# Fitting a nanobody around a tryptophan on a DprA winged helix domain

A tryptophan sits on a short helix near the start of our target, a DprA winged helix domain-containing protein from Hydrogenophaga. The binder modelled against it is a nanobody. All structures and binding outcomes here come from computation, not measurement.

Target sequence: MLYTKTPQAWSTLPHPDVLGREAHTVILMANGRRSLRELSLLIGSDVTDLAFELCESGYLQPAAPAAQEQLLNE

Starting nanobody: EVQLQASGGGFVQPGGSLRLSCAASGANIGVDAAGWFRQAPGKEREFVSAIEDNGGDTHYYADSVKGRFTISRDNSKNTVYLQMNSLRAEDTATYYCAWEIEDDSFLETLYWGQGTQVTVSS

This is the structural model for those sequences.
């Protein structure tokens, strides 16, 4: 599953202190082309629980078209 | 090095229109998204609009500008635009563009342009 930002997430980008550095980094790195595993690898720590919290809070969402296309090609 | 040049601001009457442009130079690889933010004196910088590349363009708008502003991009010029119609006094702000760019290590960086002033007054 690939993840991207919501409009609510875009609103936080000028204010990295609002959600904290770790959440800000996860949001920035979620570009619609990365899985949670890939996010964790690039960031250097396991961000799976944080990413799910961000999804539940309305900051991240699945990138449905790219996720389907990637699954079919594997 | 990435540099962003925002332009198109000005003085306009309520109900008028302006078109902002933001050209990026120095990086043409891995541009994932671009957006517009604004800041009025004494207020925090707030989100206005964004355009995201996910196999086609996805457009995002703050509720306060939906139906009045349109974001678009021209990839051949590395430029994002904000068409602002039906302008109101509350739209008065310095408008900043931002570009989200992936580097060679697949890390994302958000680059900010210098602002362009938009003033809407009777």
């Amino acid at each position: 599953m690939l993840y991207t930002k919501t409009p609510q997430a875009w609103s936080t980008l000028p204010h990295p202190d609002v959600l904290g550095r770790e959440a800000h980094t996860v949001i920035l790195m979620a570009n619609g082309r990365r899985s949670l595993r890939e996010l964790s690898l690039l960031i250097g720590s396991d961000v799976t629980d944080l990413a799910f919290e961000l999804c539940e809070s309305g900051y991240l969402q699945p990138a449905a078209p790219a996720a389907q296309e990637q699954l079919l090609n594997e | 090095e990435v540099q962003l040049q925002a332009s198109g601001g000005g003085f306009v009457q309520p109900g008028g229109s302006l078109r902002l442009s933001c050209a990026a130079s120095g990086a043409n690889i891995g541009v994932d998204a671009a957006g517009w933010f604004r800041q009025a004196p004494g207020k925090e910088r707030e989100f206005v609009s964004a355009i995201e590349d996910n196999g086609g363009d996805t457009h995002y708008y703050a509720d306060s500008v939906k139906g009045r502003f349109t974001i678009s991009r021209d990839n051949s010029k590395n430029t994002v635009y904000l068409q602002m119609n039906s302008l109101r006094a509350e739209d008065t702000a310095t408008y900043y563009c931002a570009w989200e760019i992936e580097d060679d290590s697949f890390l994302e960086t958000l680059y900010w342009g210098q602002g362009t002033q938009v003033t809407v007054s009777s």

Numbering runs sequentially along each chain, without an antibody scheme. The tryptophan is the target's Trp10, and the nanobody's Ala33, Phe37, Phe47, Ala50 and Tyr60 start out against it. Every replacement is made in the best nanobody so far, the incumbent.

## Gly30 to Arg and Ala34 to Asn

What do two larger CDR1 side chains bring? The variant is a better predicted binder and becomes the incumbent. Arg30 finds no lasting contact, and Asn34 only grazes the target's Trp10. The gain may be indirect: the binder's Glu52 now packs against and hydrogen bonds to that tryptophan, while its Tyr60 bonds to the backbone of target Lys5.

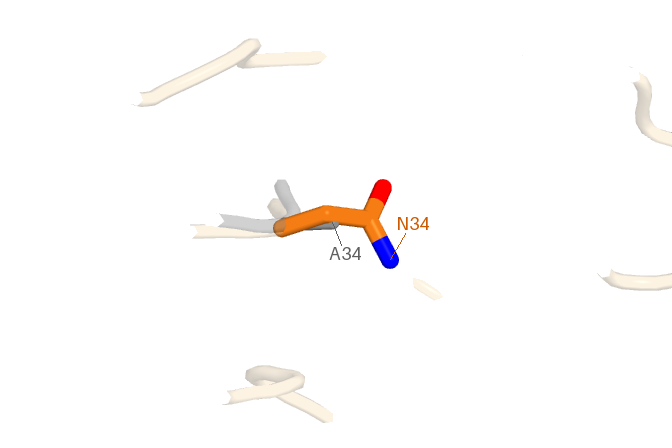
Ala34 to Asn, old side chain gray and new orange, with no target residue (blue in these close-ups) near enough to draw. Each close-up shows one of several predicted models, with close polar atoms joined by dashes; the description keeps to bonds found in a majority of the models.

## Asp32 to Gly and Leu110 to Ile

How does trimming CDR1 while reshaping a CDR3 leucine fare? It gives a far poorer predicted binder. Gly32 gives up the aspartate's hydrogen bond to target Asn31 and salt bridge to target Arg33. Ile110 still packs against target Leu13, making the missing aspartate the likelier cause.

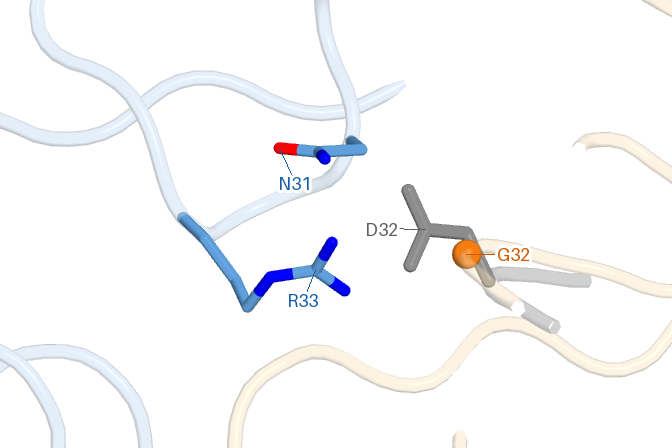
Asp32 to Gly, with target Asn31 and Arg33.

## Gly35 to Phe and Leu110 to Glu

What about a ring in CDR1 and an acid in CDR3? This is a much poorer predicted binder. Phe35 reaches the target's Trp10 and Leu13, but the binder's Phe37 loses Trp10. Glu110 leaves target Leu13 for Leu28. Crowding, or a charge among leucines, could be responsible.

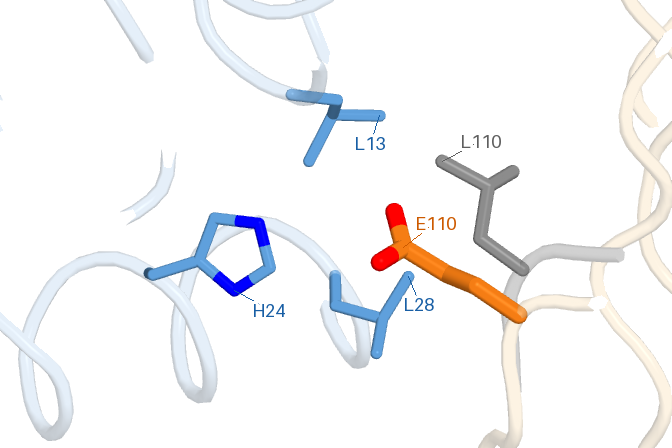
Leu110 to Glu, with target Leu13, His24 and Leu28.

## Glu100 to Asp

Does the length of this CDR3 acid matter? Shortening it makes a far poorer predicted binder. Asp100 keeps the salt bridge to target Lys5 but stops packing against target Leu28, and the binder's Glu52 loses Trp10. The salt bridge alone is apparently not enough.

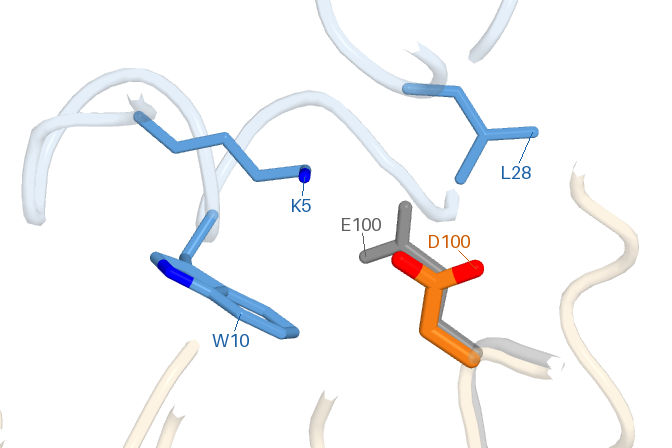
Glu100 to Asp, with target Lys5, Trp10 and Leu28.

## Ala33 to Gln and Glu52 to Lys

What follows from changing two of the tryptophan's neighbours? The result is a much poorer predicted binder. Gln33 still rests on target Trp10, but Lys52 in CDR2 loses the glutamate's hydrogen bonds to target Thr4 and Trp10. Lysine cannot accept a hydrogen bond, which may explain part of the drop.

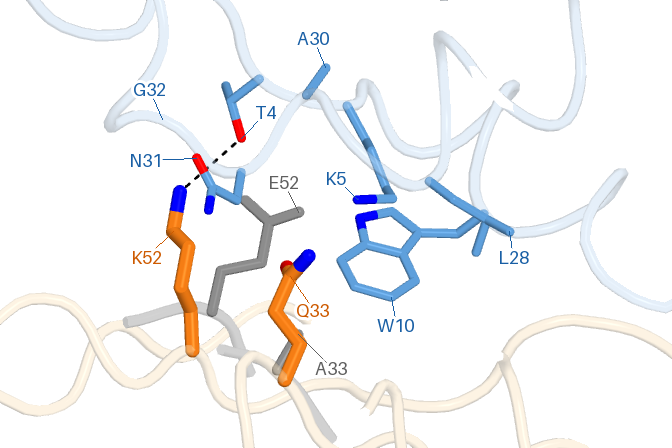
Glu52 to Lys and Ala33 to Gln, with target residues including Thr4, Lys5 and Trp10.

## Asp32 to Arg and Phe106 to Trp

How does a CDR1 charge reversal combine with a larger CDR3 ring? Together they make a far poorer predicted binder. Trp106 preserves the packing on target Leu42 and the backbone bond to target Arg34. Arg32, however, puts positive charge beside target Arg33, probably turning attraction into repulsion.

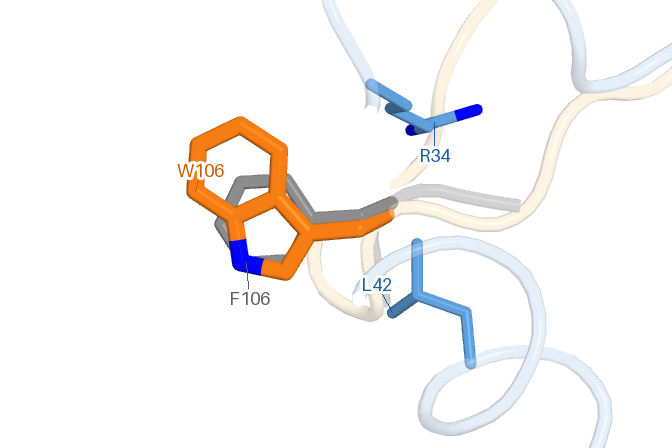
Phe106 to Trp, with target Arg34 and Leu42.

## Asp32 to Arg and Glu100 to Lys

What if both acids become bases? The variant is a poorer predicted binder. Arg32 holds no stable contact, and Lys100 faces the like charge of target Lys5, so both salt bridges go. Lys100 does pack against target Leu28 and bond to its backbone, perhaps cushioning the loss.

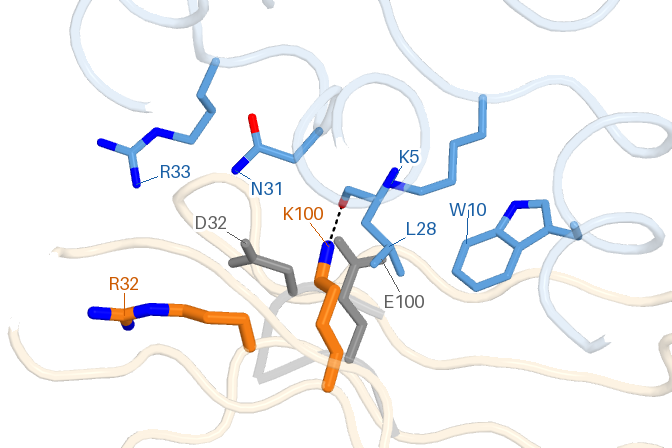
Glu100 to Lys and Asp32 to Arg, with target residues including Lys5, Leu28 and Arg33.

## Gly35 to Tyr and Ser105 to Gly

How do a bulkier CDR1 and a looser CDR3 perform? They yield a far poorer predicted binder, with no reliable placement on the target and so no contacts to interpret. The original residues only brushed target Trp10 and Leu42, respectively. As with phenylalanine, position 35 may lack room for a ring.

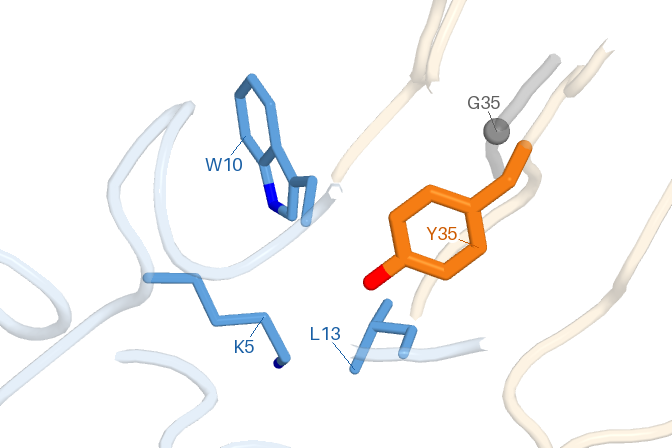
Gly35 to Tyr, with target Lys5, Trp10 and Leu13.

## Asp32 to Tyr and Ala33 to Tyr

What do adjacent tyrosines do in CDR1? They produce a much poorer predicted binder. Tyr33 adds packing on target Lys5 and Asn31 and bonds to the target backbone, but Tyr32 merely leans on target Arg33, without a salt bridge. The binder's Glu52 also loses Trp10. The new contacts seem not to repay those lost.

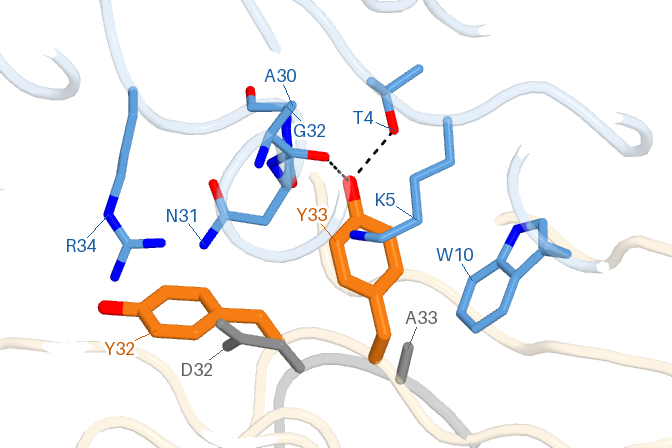
Ala33 to Tyr and Asp32 to Tyr, with target residues including Lys5, Trp10, Ala30 and Asn31.

## Glu52 to Gln

What happens when this CDR2 acid becomes an amide? A better predicted binder emerges and takes over as incumbent. Gln52 keeps the hydrogen bonds to target Thr4 and Trp10 and adds a bond to the backbone of target Lys5. An amide can donate as well as accept, which plausibly suits this spot. The binder's Tyr60 also gains packing on target Thr6 and Trp10.

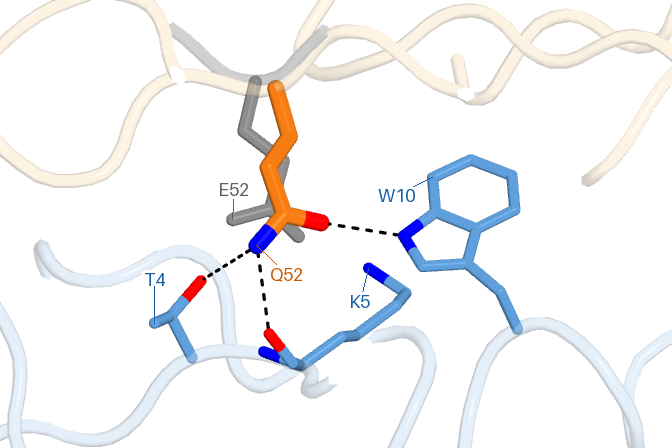
Glu52 to Gln, with target Thr4, Lys5 and Trp10.

## Glu100 to Asp and Leu110 to Tyr

How does the shorter acid fare alongside a CDR3 tyrosine? This variant is a far poorer predicted binder. Asp100 again keeps target Lys5 and loses Leu28, while Tyr110 keeps target Leu28 and loses Leu13. The binder's Glu102 and Phe106 also lose their bonds to target Arg34, suggesting a wider disturbance of the loop.

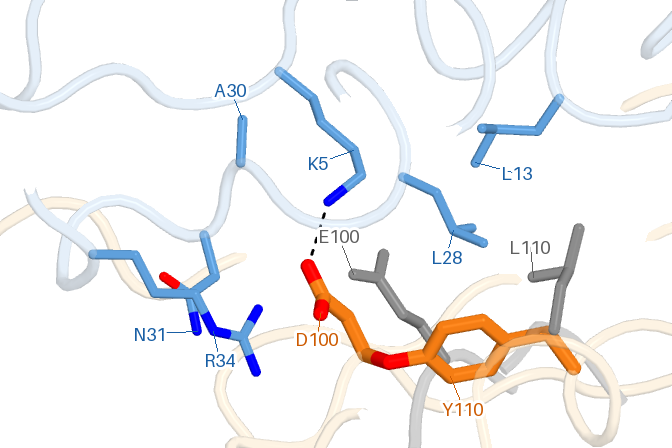
Glu100 to Asp and Leu110 to Tyr, with target residues including Lys5, Leu13, Leu28 and Arg34.

## Asp57 to Ile and Glu100 to Asn

What comes of neutralizing an acid in both CDR2 and CDR3? The pair makes a better predicted binder, the new incumbent. Position 57 has no lasting target contact before or after. Asn100 trades the salt bridge and packing for hydrogen bonds to target Lys5 and the backbone of target Leu28. Similarly sized aspartate cannot donate to a backbone carbonyl, which may explain the contrast, though Ile57 could contribute.

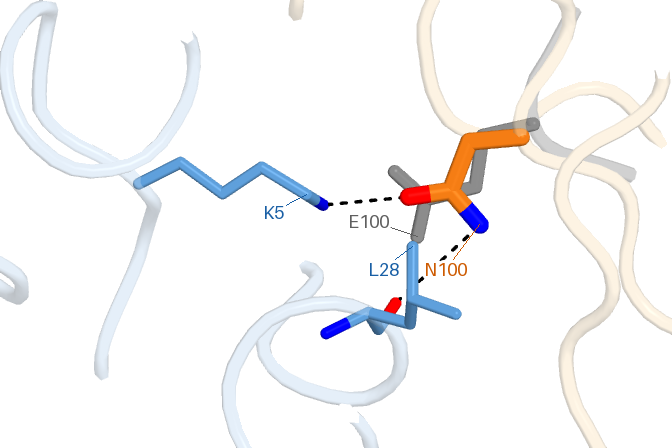
Glu100 to Asn, with target Lys5 and Leu28.

## Asn34 to Asp and Leu107 to Arg

What does a new charge in each of CDR1 and CDR3 do? It leaves a poorer predicted binder. Asp34 grazes target Trp10 as before. Leu107 packed against target Met29, whereas Arg107 only skims Met29, Leu42 and Ile43, a greasy patch that probably prefers leucine.

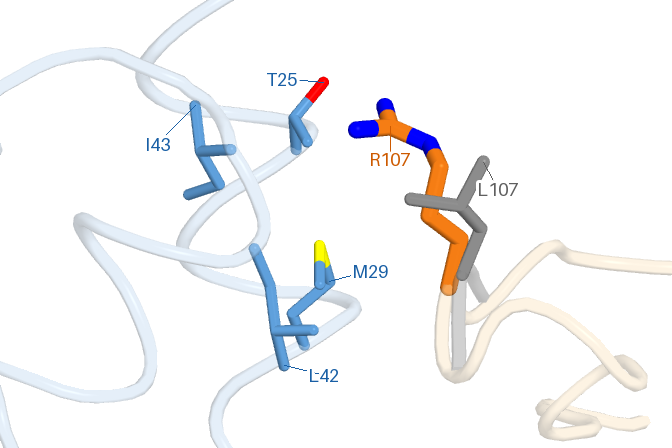
Leu107 to Arg, with target Thr25, Met29, Leu42 and Ile43.

## Gln52 to Glu

What does restoring the CDR2 glutamate do now? The variant is a poorer predicted binder. Glu52 bonds to target Thr4 and Trp10 but loses the backbone bond to target Lys5, and the binder's Asn54 loses its backbone pairing with target Ala64. The amide is thus favored in both backgrounds.

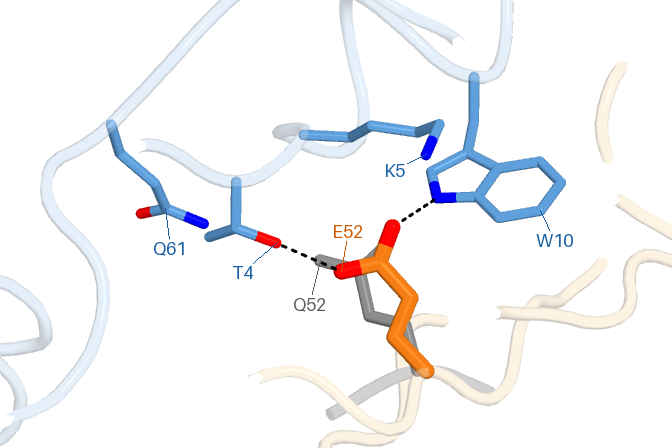
Gln52 to Glu, with target Thr4, Lys5, Trp10 and Gln61.

## Ser105 to Arg

Does a long, basic side chain matter at this CDR3 position? The variant is about as good a predicted binder as the incumbent, which stays. Both side chains only brush target Leu42, so the position looks peripheral.

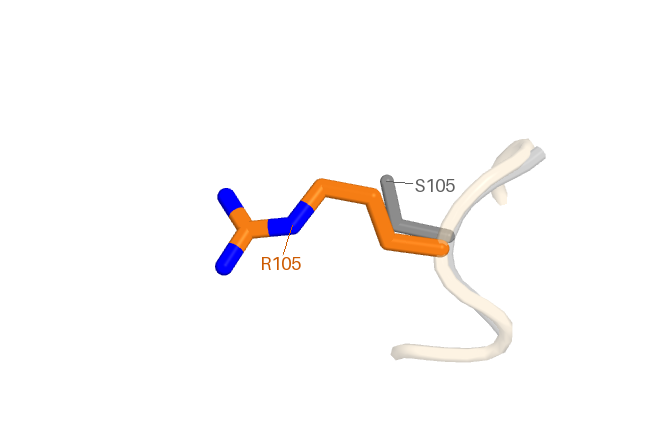
Ser105 to Arg, with no target residue near enough to draw.

## Asp32 to Gly and Gly55 to Lys

How does glycine in CDR1 fare with lysine in CDR2? The combination is a poorer predicted binder. Gly32 again forfeits the bonds to target Asn31 and Arg33, while Lys55 only grazes target Arg33 and Ala66. The binder's Asn54 also loses target Ala64, so either replacement may contribute.

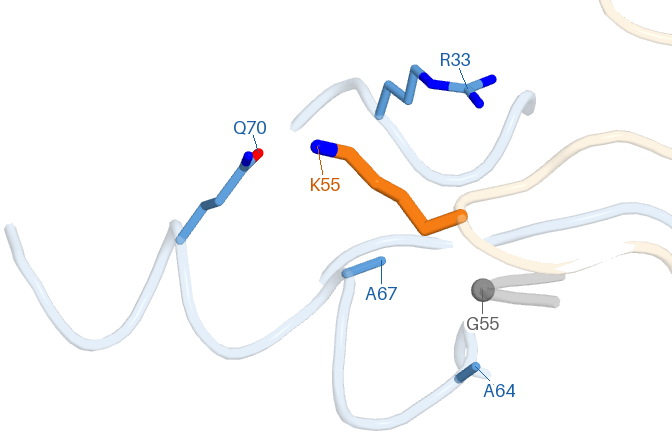
Gly55 to Lys, with target Arg33, Ala64, Ala67 and Gln70.

## What this target wants

The best design carries Arg30, Asn34, Gln52, Ile57 and Asn100. It is a far better predicted binder than the start, with a confidently modelled interface.

Final nanobody: EVQLQASGGGFVQPGGSLRLSCAASGANIRVDANGWFRQAPGKEREFVSAIQDNGGITHYYADSVKGRFTISRDNSKNTVYLQMNSLRAEDTATYYCAWNIEDDSFLETLYWGQGTQVTVSS

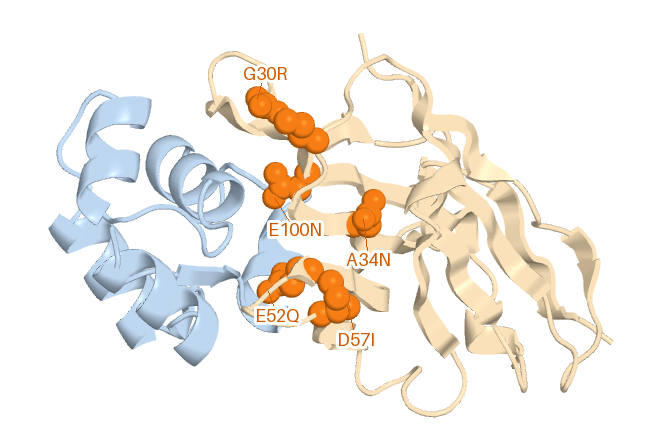
The final complex, target pale blue and binder pale orange, with side chains that differ from the start as orange spheres.

The predictions favor surrounding target Trp10 with the binder's aromatic Phe37, Phe47 and Tyr60 and small Ala33 and Ala50, though of these only Ala33 was varied. Near target Lys5, they favor amides that reach the target backbone: Gln52 and, less cleanly isolated, Asn100.

The target's arginines pair with acids, Arg33 with the binder's Asp32 and Arg34 with its Glu102 and Glu108. The binder's hydrophobic Phe106, Leu107 and Leu110 cover target Leu42, Met29, Leu13 and Leu28, while position 105 tolerates arginine.

The clearest things to avoid are aspartate at binder position 100 and glutamate at 52. On evidence from paired replacements, the predictions also disfavor losing Asp32, adding bulk at 33 or 35, placing lysine at 52, and replacing Leu107 or Leu110.